The binder covered a largely helical surface of an acetyl esterase from Pseudomonadota, where leucines and aromatic side chains lay among arginines, along with a nearby loop bearing a histidine and a tryptophan.

Target sequence: MSPTLTCTPPQPNAPRALSLRARLLLWFYRHIVKARLAKPMELARVQALLTRLDRWLGGGGKGFKREPISAHGVAADWISIDAPGSDRVILYLHGGGFMFRTPRLHARLAARLCRTLGARALMPHYRLAPEHPLPAAHEDCFAAYRWLLDQGQDPARIIVIGDSAGGLLALATLQRIRDAGLPLPACAVMFSPGTCVDAIRQLDPRATENDPMIGAGALDLLQRTVVAEVAMHDAAVSPCAGSLHGLPPLLLQAGSTEVLLHQSQIAAAQAHNAGTHAELQIWPHMPHVWQAVHWLPEARQALACVGEFVERHSQTQANASRAQTSTSPQAQTSGRSTEHKDFL

Starting design, a 90-residue minibinder: MDKLEKLKKLSEDEVIELHDFLHYNGLYKGFAIVENKGKMFLAILLNDGSILAPTFDVDKDDNDFDFELLDEESEDYKKVKEVVKEVKEA

The predicted pose of the binder on its target:
């Protein structure tokens, strides 16, 4: 985490001006991108476009390695930085409507999260629809978490993070971990998540009207290809159809004009009703997964807030040392001199 | 003051209005968002083949920007043309 960035989350009663970069990005999305995503979409052409864009745009990342591995038979990438600063691990669950993957672009976002959190990231290449209908992706994400435990990773230092469809998978993975009686991760972070398949099924095309990027064609493709194959109230697939009790702390970040904003609101309300700590940040006018746009000031600000949230809810070796050496219920000591590094 | 120097003095609202004007009047062939060597170009490919780009320093979070008319022989020009071509062909 850069010490020059602090978390200033949006507040309901305070206006927040958009940067010029955000205004230009929204202009580009509205006038160039959305018109294409409003039209009927063909899966194979979208896959071909995303593959080309990933090769073209995804090669510019600096200061990280992407190393392929197999995690219990699930293809995955380890994403690592030089000198991460802590022993945290991110389980990063990528977006793409359950149908698509941009592994180079998502690795860049994961690497920025690694720098923010002092961590390494495992990003599973979970099976995709329609070739592998849900819950195949759910199974693979859960297998990747079990693999981290089998590698000896301390669950108190695991952070589950996902964007869009990967946000749904993050929440569903937490439910599977809880239901399997496995140790829960420290917390989870979701960027512009889906959380409720039944609510997505019920969206009509006009629901995309105010979304700066997602058009009716993109929504229709998701509904036809993925959602149509999911049973009503299927708790194994749709987090809102299950319970959110007993989950670790959740941070949800969503843009105020996103078609999926309602998804974050459902999950936050359901978590509160179940006694689970959930923080919902609604960022004015931010487009779908704006956190991925590394040159955007609002993306950097949003990641600073992720850093602050994770620091409150996850242990490092330094934090664990302070908690263990307290001689009173409310005091911690800094045990830095011989065996631990301070988190800086 | 030449045209480029006037563009550098535009307010944020005027920059958005310029984009609206070019778009509404069909005065461009394409847009690309390109990063190179720490600079971000939100590039407009004009009908005459020239590229006009609001330009930002990626490492700063301020609205301090420049306008550039990209040299046809530059790496940046060639990159913008290729991105626009790739998007159109998909």
């Amino acid at each position: 985490m850069s010490p020059t960035l602090t978390c200033t989350p949006p507040q309901p009663n305070a206006p927040r001006a958009l940067s010029l970069r955000a205004r230009l990005l929204l202009w580009f999305y509205r006038h160039i991108v959305k018109a294409r995503l409003a039209k009927p979409m063909e899966l194979a052409r979208v896959q071909a476009l995303l593959t080309r864009l990933d090769r073209w745009l995804g090669g510019g990342g600096k200061g990280f390695k992407r190393e392929p591995i197999s995690a219990h038979g699930v293809a995955a990438d380890w994403i690592s930085i030089d000198a991460p600063g802590s022993d945290r691990v991110i389980l990063y669950l990528h977006g793409g409507g359950f149908m698509f993957r941009t592994p180079r672009l998502h690795a860049r976002l994961a690497a920025r999260l690694c720098r923010t959190l002092g961590a390494r990231a495992l990003m599973p290449h979970y099976r995709l629809a329609p070739e592998h209908p849900l819950p195949a992706a759910h199974e693979d994400c859960f297998a990747a978490y079990r693999w981290l435990l089998d590698q000896g990773q301390d669950p108190a230092r695991i952070i589950v993070i996902g964007d869009s469809a990967g946000g749904l998978l993050a929440l569903a993975t937490l439910q599977r971990i809880r239901d399997a009686g496995l140790p829960l991760p420290a917390c989870a972070v979701m960027f512009s998540p889906g959380t409720c398949v039944d609510a997505i099924r019920q969206l009509d095309p006009r629901a995309t009207e105010n979304d700066p990027m997602i058009g009716a064609g993109a929504l229709d493709l998701l509904q036809r290809t993925v959602v149509a194959e999911v049973a009503m109230h299927d708790a194994a697939v749709s987090p809102c159809a299950g319970s959110l009790h007993g989950l670790p702390p959740l941070l949800l970040q969503a843009g105020s004009t996103e078609v999926l904003l309602h998804q974050s609101q459902i999950a936050a309300a359901q978590a509160h009703n179940a006694g689970t700590h959930a923080e919902l940040q609604i960022w004015p006018h931010m487009p779908h997964v704006w956190q991925a746009v590394h040159w955007l000031p609002e993306a950097r600000q949003a990641l600073a807030c992720v850093g602050e949230f994770v620091e409150r809810h996850s242990q490092t070796q330094a934090n664990a040392s302070r908690a263990q050496t307290s001689t009173s219920p409310q005091a911690q000591t800094s045990g830095r001199s011989t065996e631990h590094k301070d988190f800086l | 003051m030449d045209k480029l120097e006037k563009l550098k003095k535009l307010s944020e609202d005027e920059v958005i209005e310029l984009h609206d004007f070019l778009h509404y009047n069909g005065l461009y062939k394409g847009f690309a968002i390109v990063e190179n060597k720490g600079k971000m170009f939100l590039a407009i490919l004009l009908n005459d083949g020239s590229i006009l780009a609001p330009t930002f320093d990626v490492d700063k979070d301020d609205n301090d920007f420049d306008f550039e008319l990209l040299d046809e022989e530059s790496e940046d020009y060639k990159k913008v043309k290729e991105v626009v071509k790739e998007v159109k062909e998909a």

The binder's second helix lay against target residues Leu20 to His31, its strands reached target Trp295, and its third helix met target Arg52 and Trp56. Each trial altered the incumbent, the best design up to that point. All structures and changes in binding were computed, and none was checked by experiment.

## Trial 1: I44F

Binder Ile44, on the second strand, had no steady contact with the target. With phenylalanine there, the design was predicted to bind much more weakly. No reliable model of the complex emerged, so contacts could not explain the result; the ring may have fitted poorly among the neighbors it had in this design.

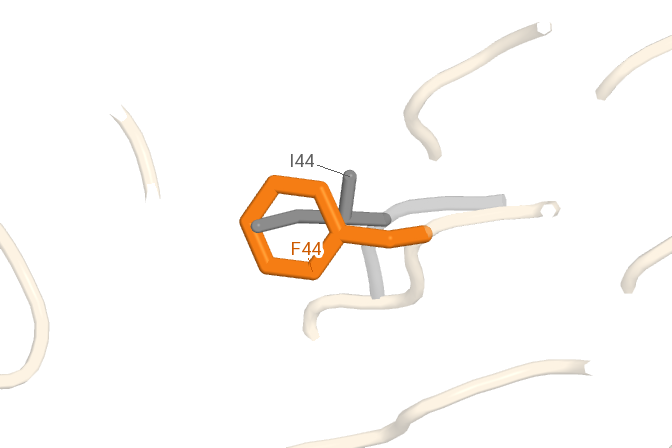
I44F, with the old side chain gray and the new one orange; target residues, blue in close-ups, are too distant to appear here. These views use one predicted model apiece and draw its polar contacts as dashes; the text goes by what most predictions agree on, which may be fewer bonds.

## Trial 2: I16W

On the binder's second helix, Ile16 rested against target Arg23 and Leu24. Tryptophan was strongly disfavored by the calculation, and the binder could not be placed with confidence. An indole was probably too bulky for the space between the helices.

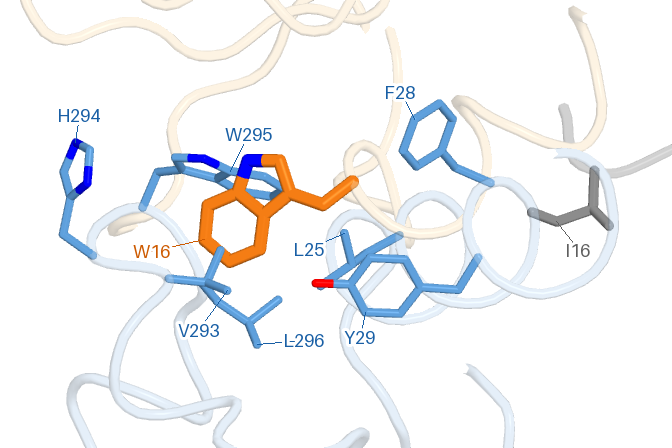
I16W overlaid on the incumbent's pose, with target residues including Leu25, Phe28 and Trp295.

## Trial 3: D20F

Binder Asp20 formed a hydrogen bond with target Trp27. Predicted affinity was far lower with phenylalanine, and the binding geometry was uncertain. A large ring unable to accept that bond plausibly suited the site poorly.

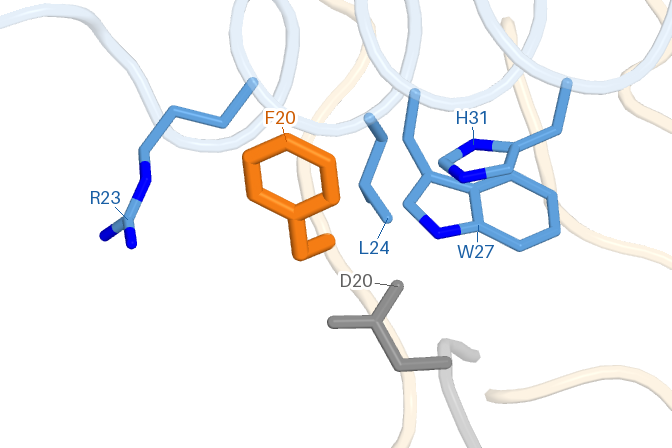
D20F overlaid on the incumbent's pose, with target Arg23, Leu24, Trp27 and His31.

## Trial 4: E86K

Glu86, on the binder's third helix, made a salt bridge with target Arg52. Reversing its charge left predicted affinity about the same, and the starting design remained the incumbent. The lysine lay against target Trp56, while binder Val58 lost touch with target Trp295. Either the bridge mattered little or the new packing made up for it.

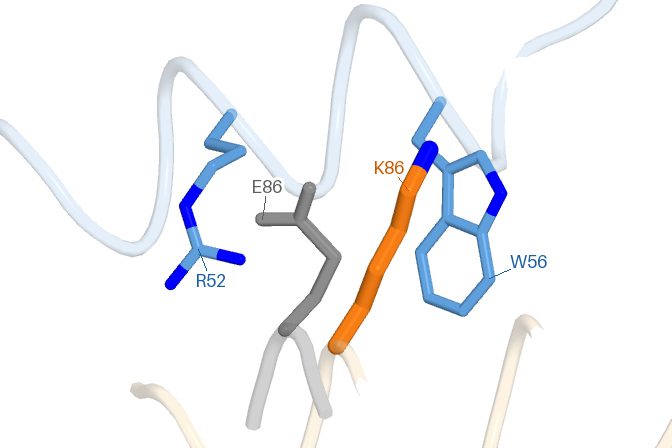
E86K beside target Arg52 and Trp56.

## Trial 5: I33P

Ile33, on the binder's first strand, touched target Phe28 and Trp295. Proline was predicted to strengthen binding greatly, and this variant became the incumbent.

Pro33 kept only the Phe28 contact. Binder Phe56 exchanged target Leu20 and Leu24 for Trp295, binder Phe31 left target Ile32, and the backbone of binder Lys88 gained a hydrogen bond to target Arg36. Proline restricts the backbone and often disrupts strands, but these scattered changes suggested that here it let the whole binder sit better.

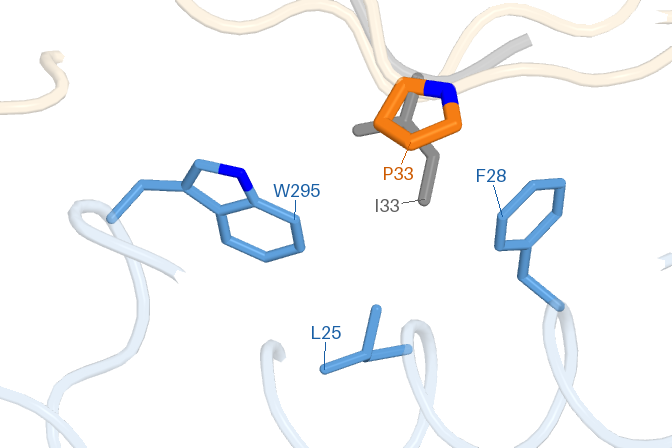
I33P with target Leu25, Phe28 and Trp295.

## Trial 6: K88A

Binder Lys88 held target Arg36 through its backbone. Alanine made no appreciable difference to predicted binding and was not adopted. The hydrogen bond survived, as expected of one that needs no side chain.

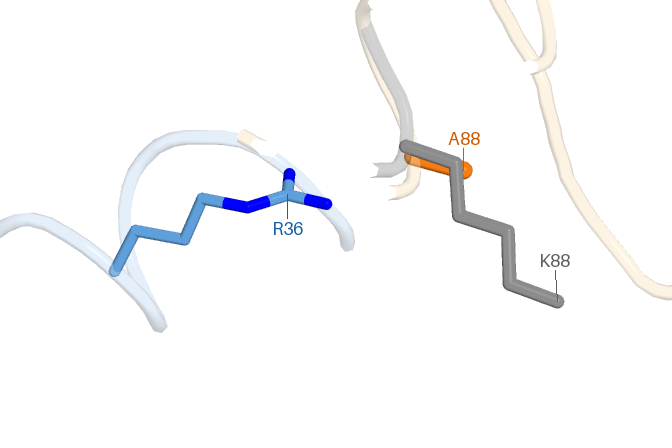
K88A next to target Arg36.

## Trial 7: F31Y

Binder Phe31 nestled against target Trp27 and Phe28. The tyrosine variant was predicted to bind about as tightly, so the incumbent stood. Its ring met the same partners, and the hydroxyl apparently added little.

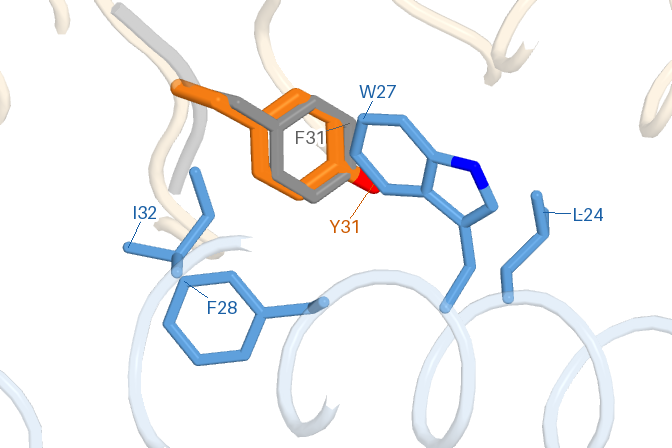
F31Y among target Leu24, Trp27, Phe28 and Ile32.

## Trial 8: E35I

Binder Glu35 formed a salt bridge with target Arg108 and a hydrogen bond with target His294. Isoleucine was predicted to destabilize the complex. It leaned on target His294 and Trp295, but nonpolar packing seemingly could not replace the carboxylate's interactions.

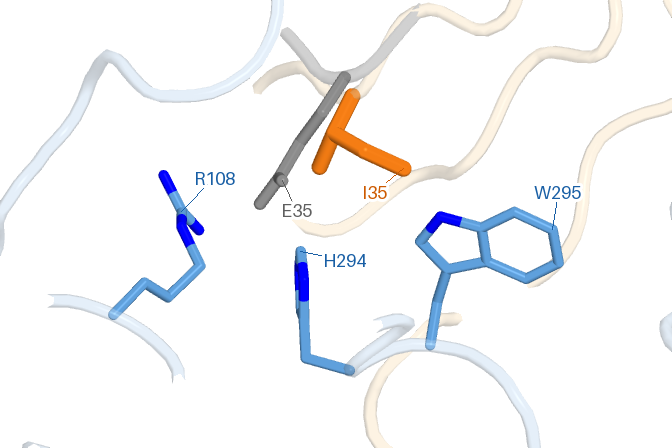
E35I with target Arg108, His294 and Trp295.

## Trial 9: E12D+E86K+A90Q

Binder Glu12 touched target Leu20 and paired with Arg23, binder Glu86 engaged target Arg52 and Trp56, and binder Ala90 met target Leu49. Together, the substitutions lowered predicted affinity.

Gln90 added a hydrogen bond to target Arg52, but Asp12 and Lys86 kept only their nonpolar contacts. The salt bridge from binder Asp61 to target Arg300 also vanished, as did the backbone bond to target Arg36. These losses probably outweighed the gain, though no single substitution could be blamed.

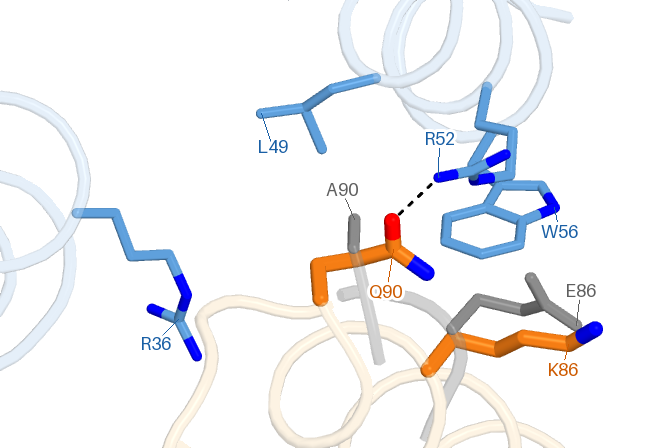
A90Q and E86K with target Arg36, Leu49, Arg52 and Trp56.

## Trial 10: Y28K+M40I+K60E

Binder Tyr28 grazed target Trp27 and Ile32, binder Met40 lay on target Trp295, and the backbone of binder Lys60 bonded to target Arg21. The combination was predicted to weaken binding sharply. Lys28 still brushed Trp27, Ile40 retained Trp295, and Glu60 added a backbone bond to target Arg300, so the contacts did not account for so large a drop.

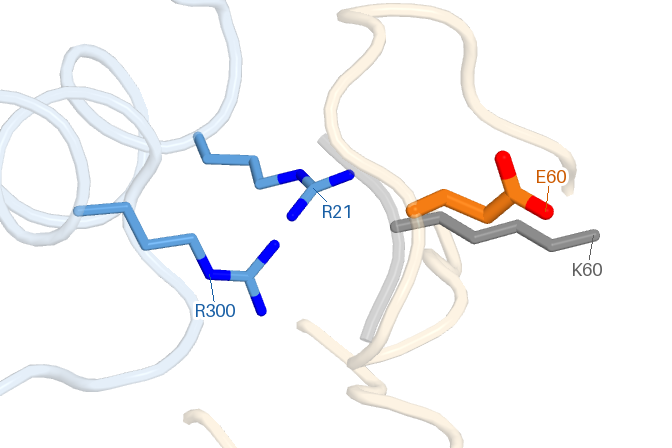
K60E with target Arg21 and Arg300.

## Trial 11: L42F

Leu42, on the binder's second strand, contacted target Leu24 and Trp295. The phenylalanine variant was predicted to bind more tightly and became the incumbent, with Pro33 retained.

The ring kept both partners and reached target Arg21, while binder Phe56 returned from Trp295 to target Leu20 and Leu24. Fuller packing probably outweighed the losses, which included the salt bridge between binder Glu12 and target Arg23.

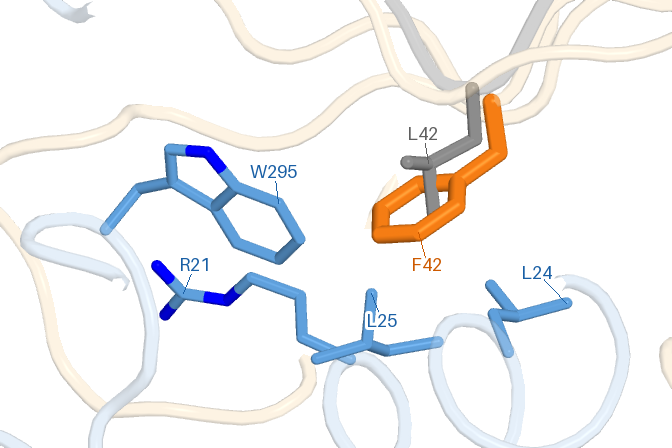
L42F among target Arg21, Leu24, Leu25 and Trp295.

## Trial 12: M40L+I44F+K88A

In the binder, Met40 touched target Trp295, Ile44 had no steady partner, and the Lys88 backbone bonded to target Arg36. This set was predicted to stabilize the complex, and all three substitutions were carried forward.

Leu40 reached target Arg21 as well as Trp295, Phe44 met target Trp27, and Ala88 preserved the backbone bond. Their contributions could not be separated. I44F had been strongly disfavored in the starting design, so the changes at binder positions 33, 40 or 42 may have helped accommodate the ring.

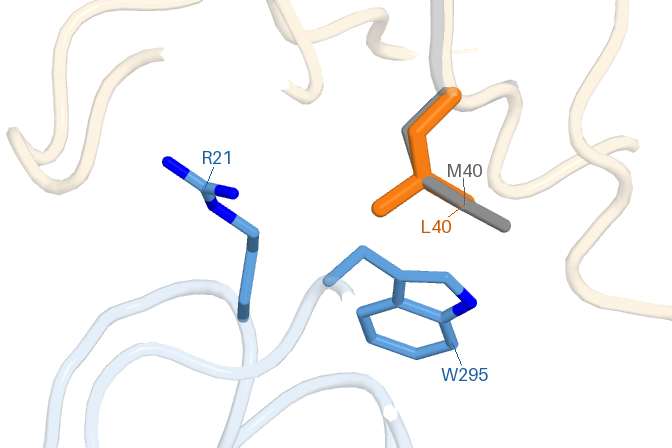
M40L beside target Arg21 and Trp295.

## Trial 13: D20T+F56Y+V58K

Binder Asp20 bonded to target Trp27, binder Phe56 covered target Leu20, Arg21 and Leu24, and the backbone of binder Val58 bonded to target Arg300. Predicted affinity was much lower for the variant.

Thr20 kept its hydrogen bond, but Tyr56 lost both leucines and Lys58 made no lasting contact. Binder Asp62 gained a salt bridge to target Arg21, whereas binder Lys60 lost its backbone bond there. A hydroxyl facing leucines and a positive charge near arginines were both plausible liabilities.

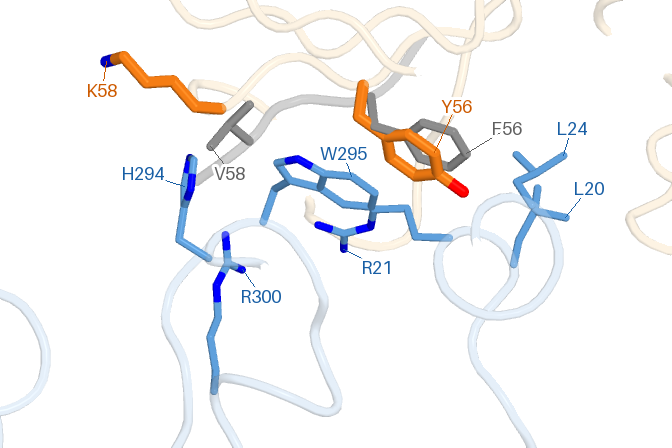
F56Y and V58K with target residues including Leu20, Arg21, Leu24 and Arg300.

## Trial 14: H19D

Binder His19 sat against target Leu24 and Trp27. The calculation strongly disfavored aspartate. Asp19 hydrogen-bonded to Trp27 but left Leu24, binder Asp20 lost its own bond to Trp27, and binder Ile16 and His23 lost some packing. The new carboxylate may have competed with its neighbor and loosened the helix's fit.

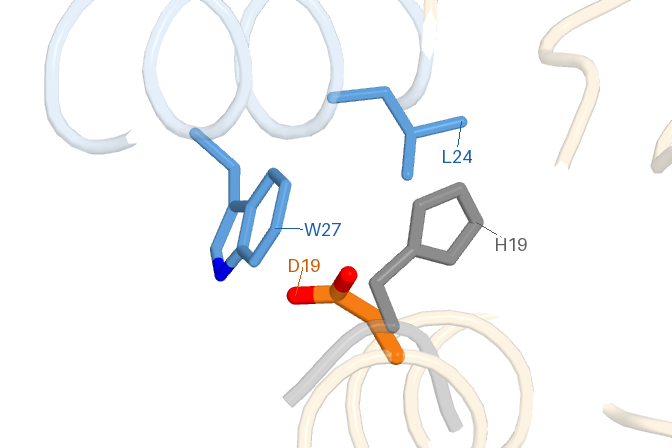
H19D with target Leu24 and Trp27.

## Trial 15: D13V+F44L+F56Y

Binder Asp13 formed a salt bridge with target Arg23, binder Phe44 touched target Trp27, and binder Phe56 spanned target Leu20, Arg21 and Leu24. The variant was predicted to bind more weakly.

Val13 only skimmed Arg23, Leu44 fell short of the target, and Tyr56 again lost both leucines. New contacts from binder Val15 and Ile16 to target Leu20 apparently did not compensate. Both trials containing F56Y cast suspicion on the hydroxyl, but neither isolated it.

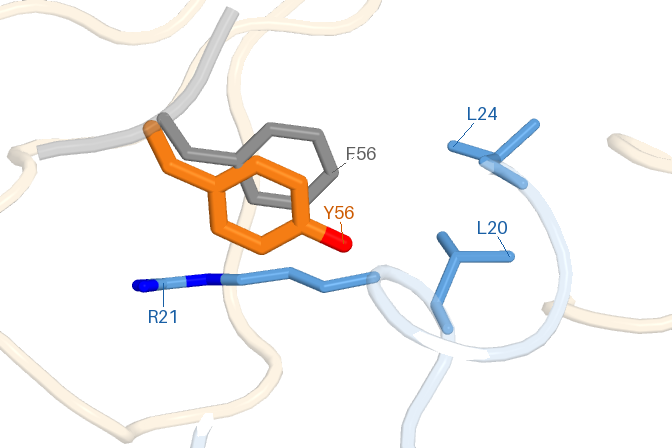
F56Y with target Leu20, Arg21 and Leu24.

## Trial 16: D59I

Asp59, in a binder loop, made a backbone hydrogen bond to target Ser2. Predicted affinity was essentially unchanged with isoleucine, and the incumbent stayed. The backbone now bonded to target Arg300, and that of binder Val58 gained target Arg21, suggesting that this loop could trade partners at little cost.

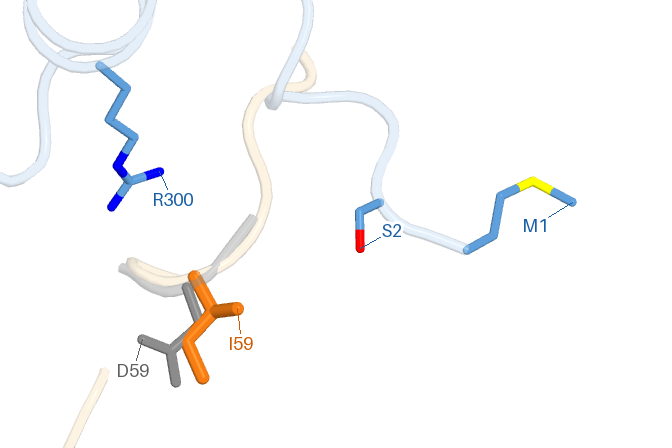
D59I near target Met1, Ser2 and Arg300.

## What the predictions favored

The best design carried I33P+M40L+L42F+I44F+K88A and was predicted to bind far more tightly than the start, with a confidently modelled interface.

Final sequence: MDKLEKLKKLSEDEVIELHDFLHYNGLYKGFAPVENKGKLFFAFLLNDGSILAPTFDVDKDDNDFDFELLDEESEDYKKVKEVVKEVAEA

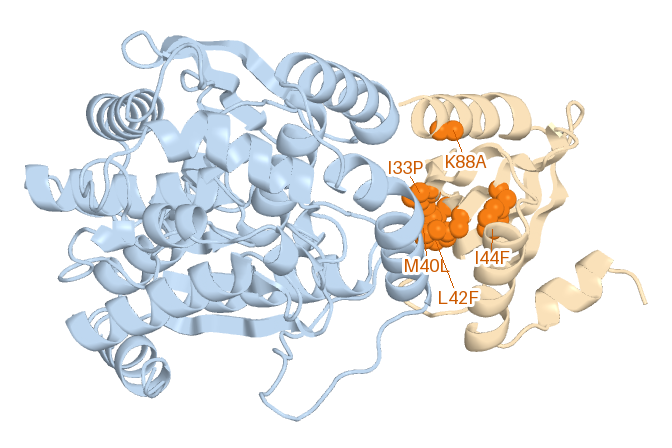
The final complex, with the target pale blue, the binder pale orange and the side chains that differ from the start as orange spheres.

The predictions favored a nonpolar sheet over target Leu20, Leu24, Trp27, Phe28 and Trp295. On the binder, proline at 33 and phenylalanine at 42 had the clearest support, each having been tested alone. Leu40 and Phe44 were favored only within a combination. Phenylalanine seemed to suit the leucine-facing position 56, while position 31 accepted tyrosine too.

Around that core, the calculation preferred the binder to keep Ile16 and His19 against target Leu24, a small hydrogen-bond acceptor at 20 for target Trp27, and glutamate at 35 for target Arg108 and His294. Binder Asp13 and Asp61 also paired with target arginines, though their worth was not isolated. Binder positions 59 and 88, which bonded through the backbone, tolerated substitution, as did 86.

The predictions argued against bulky rings at binder positions 16 and 20, aspartate at 19, a nonpolar replacement for Glu35 and, less certainly, a hydroxyl at 56.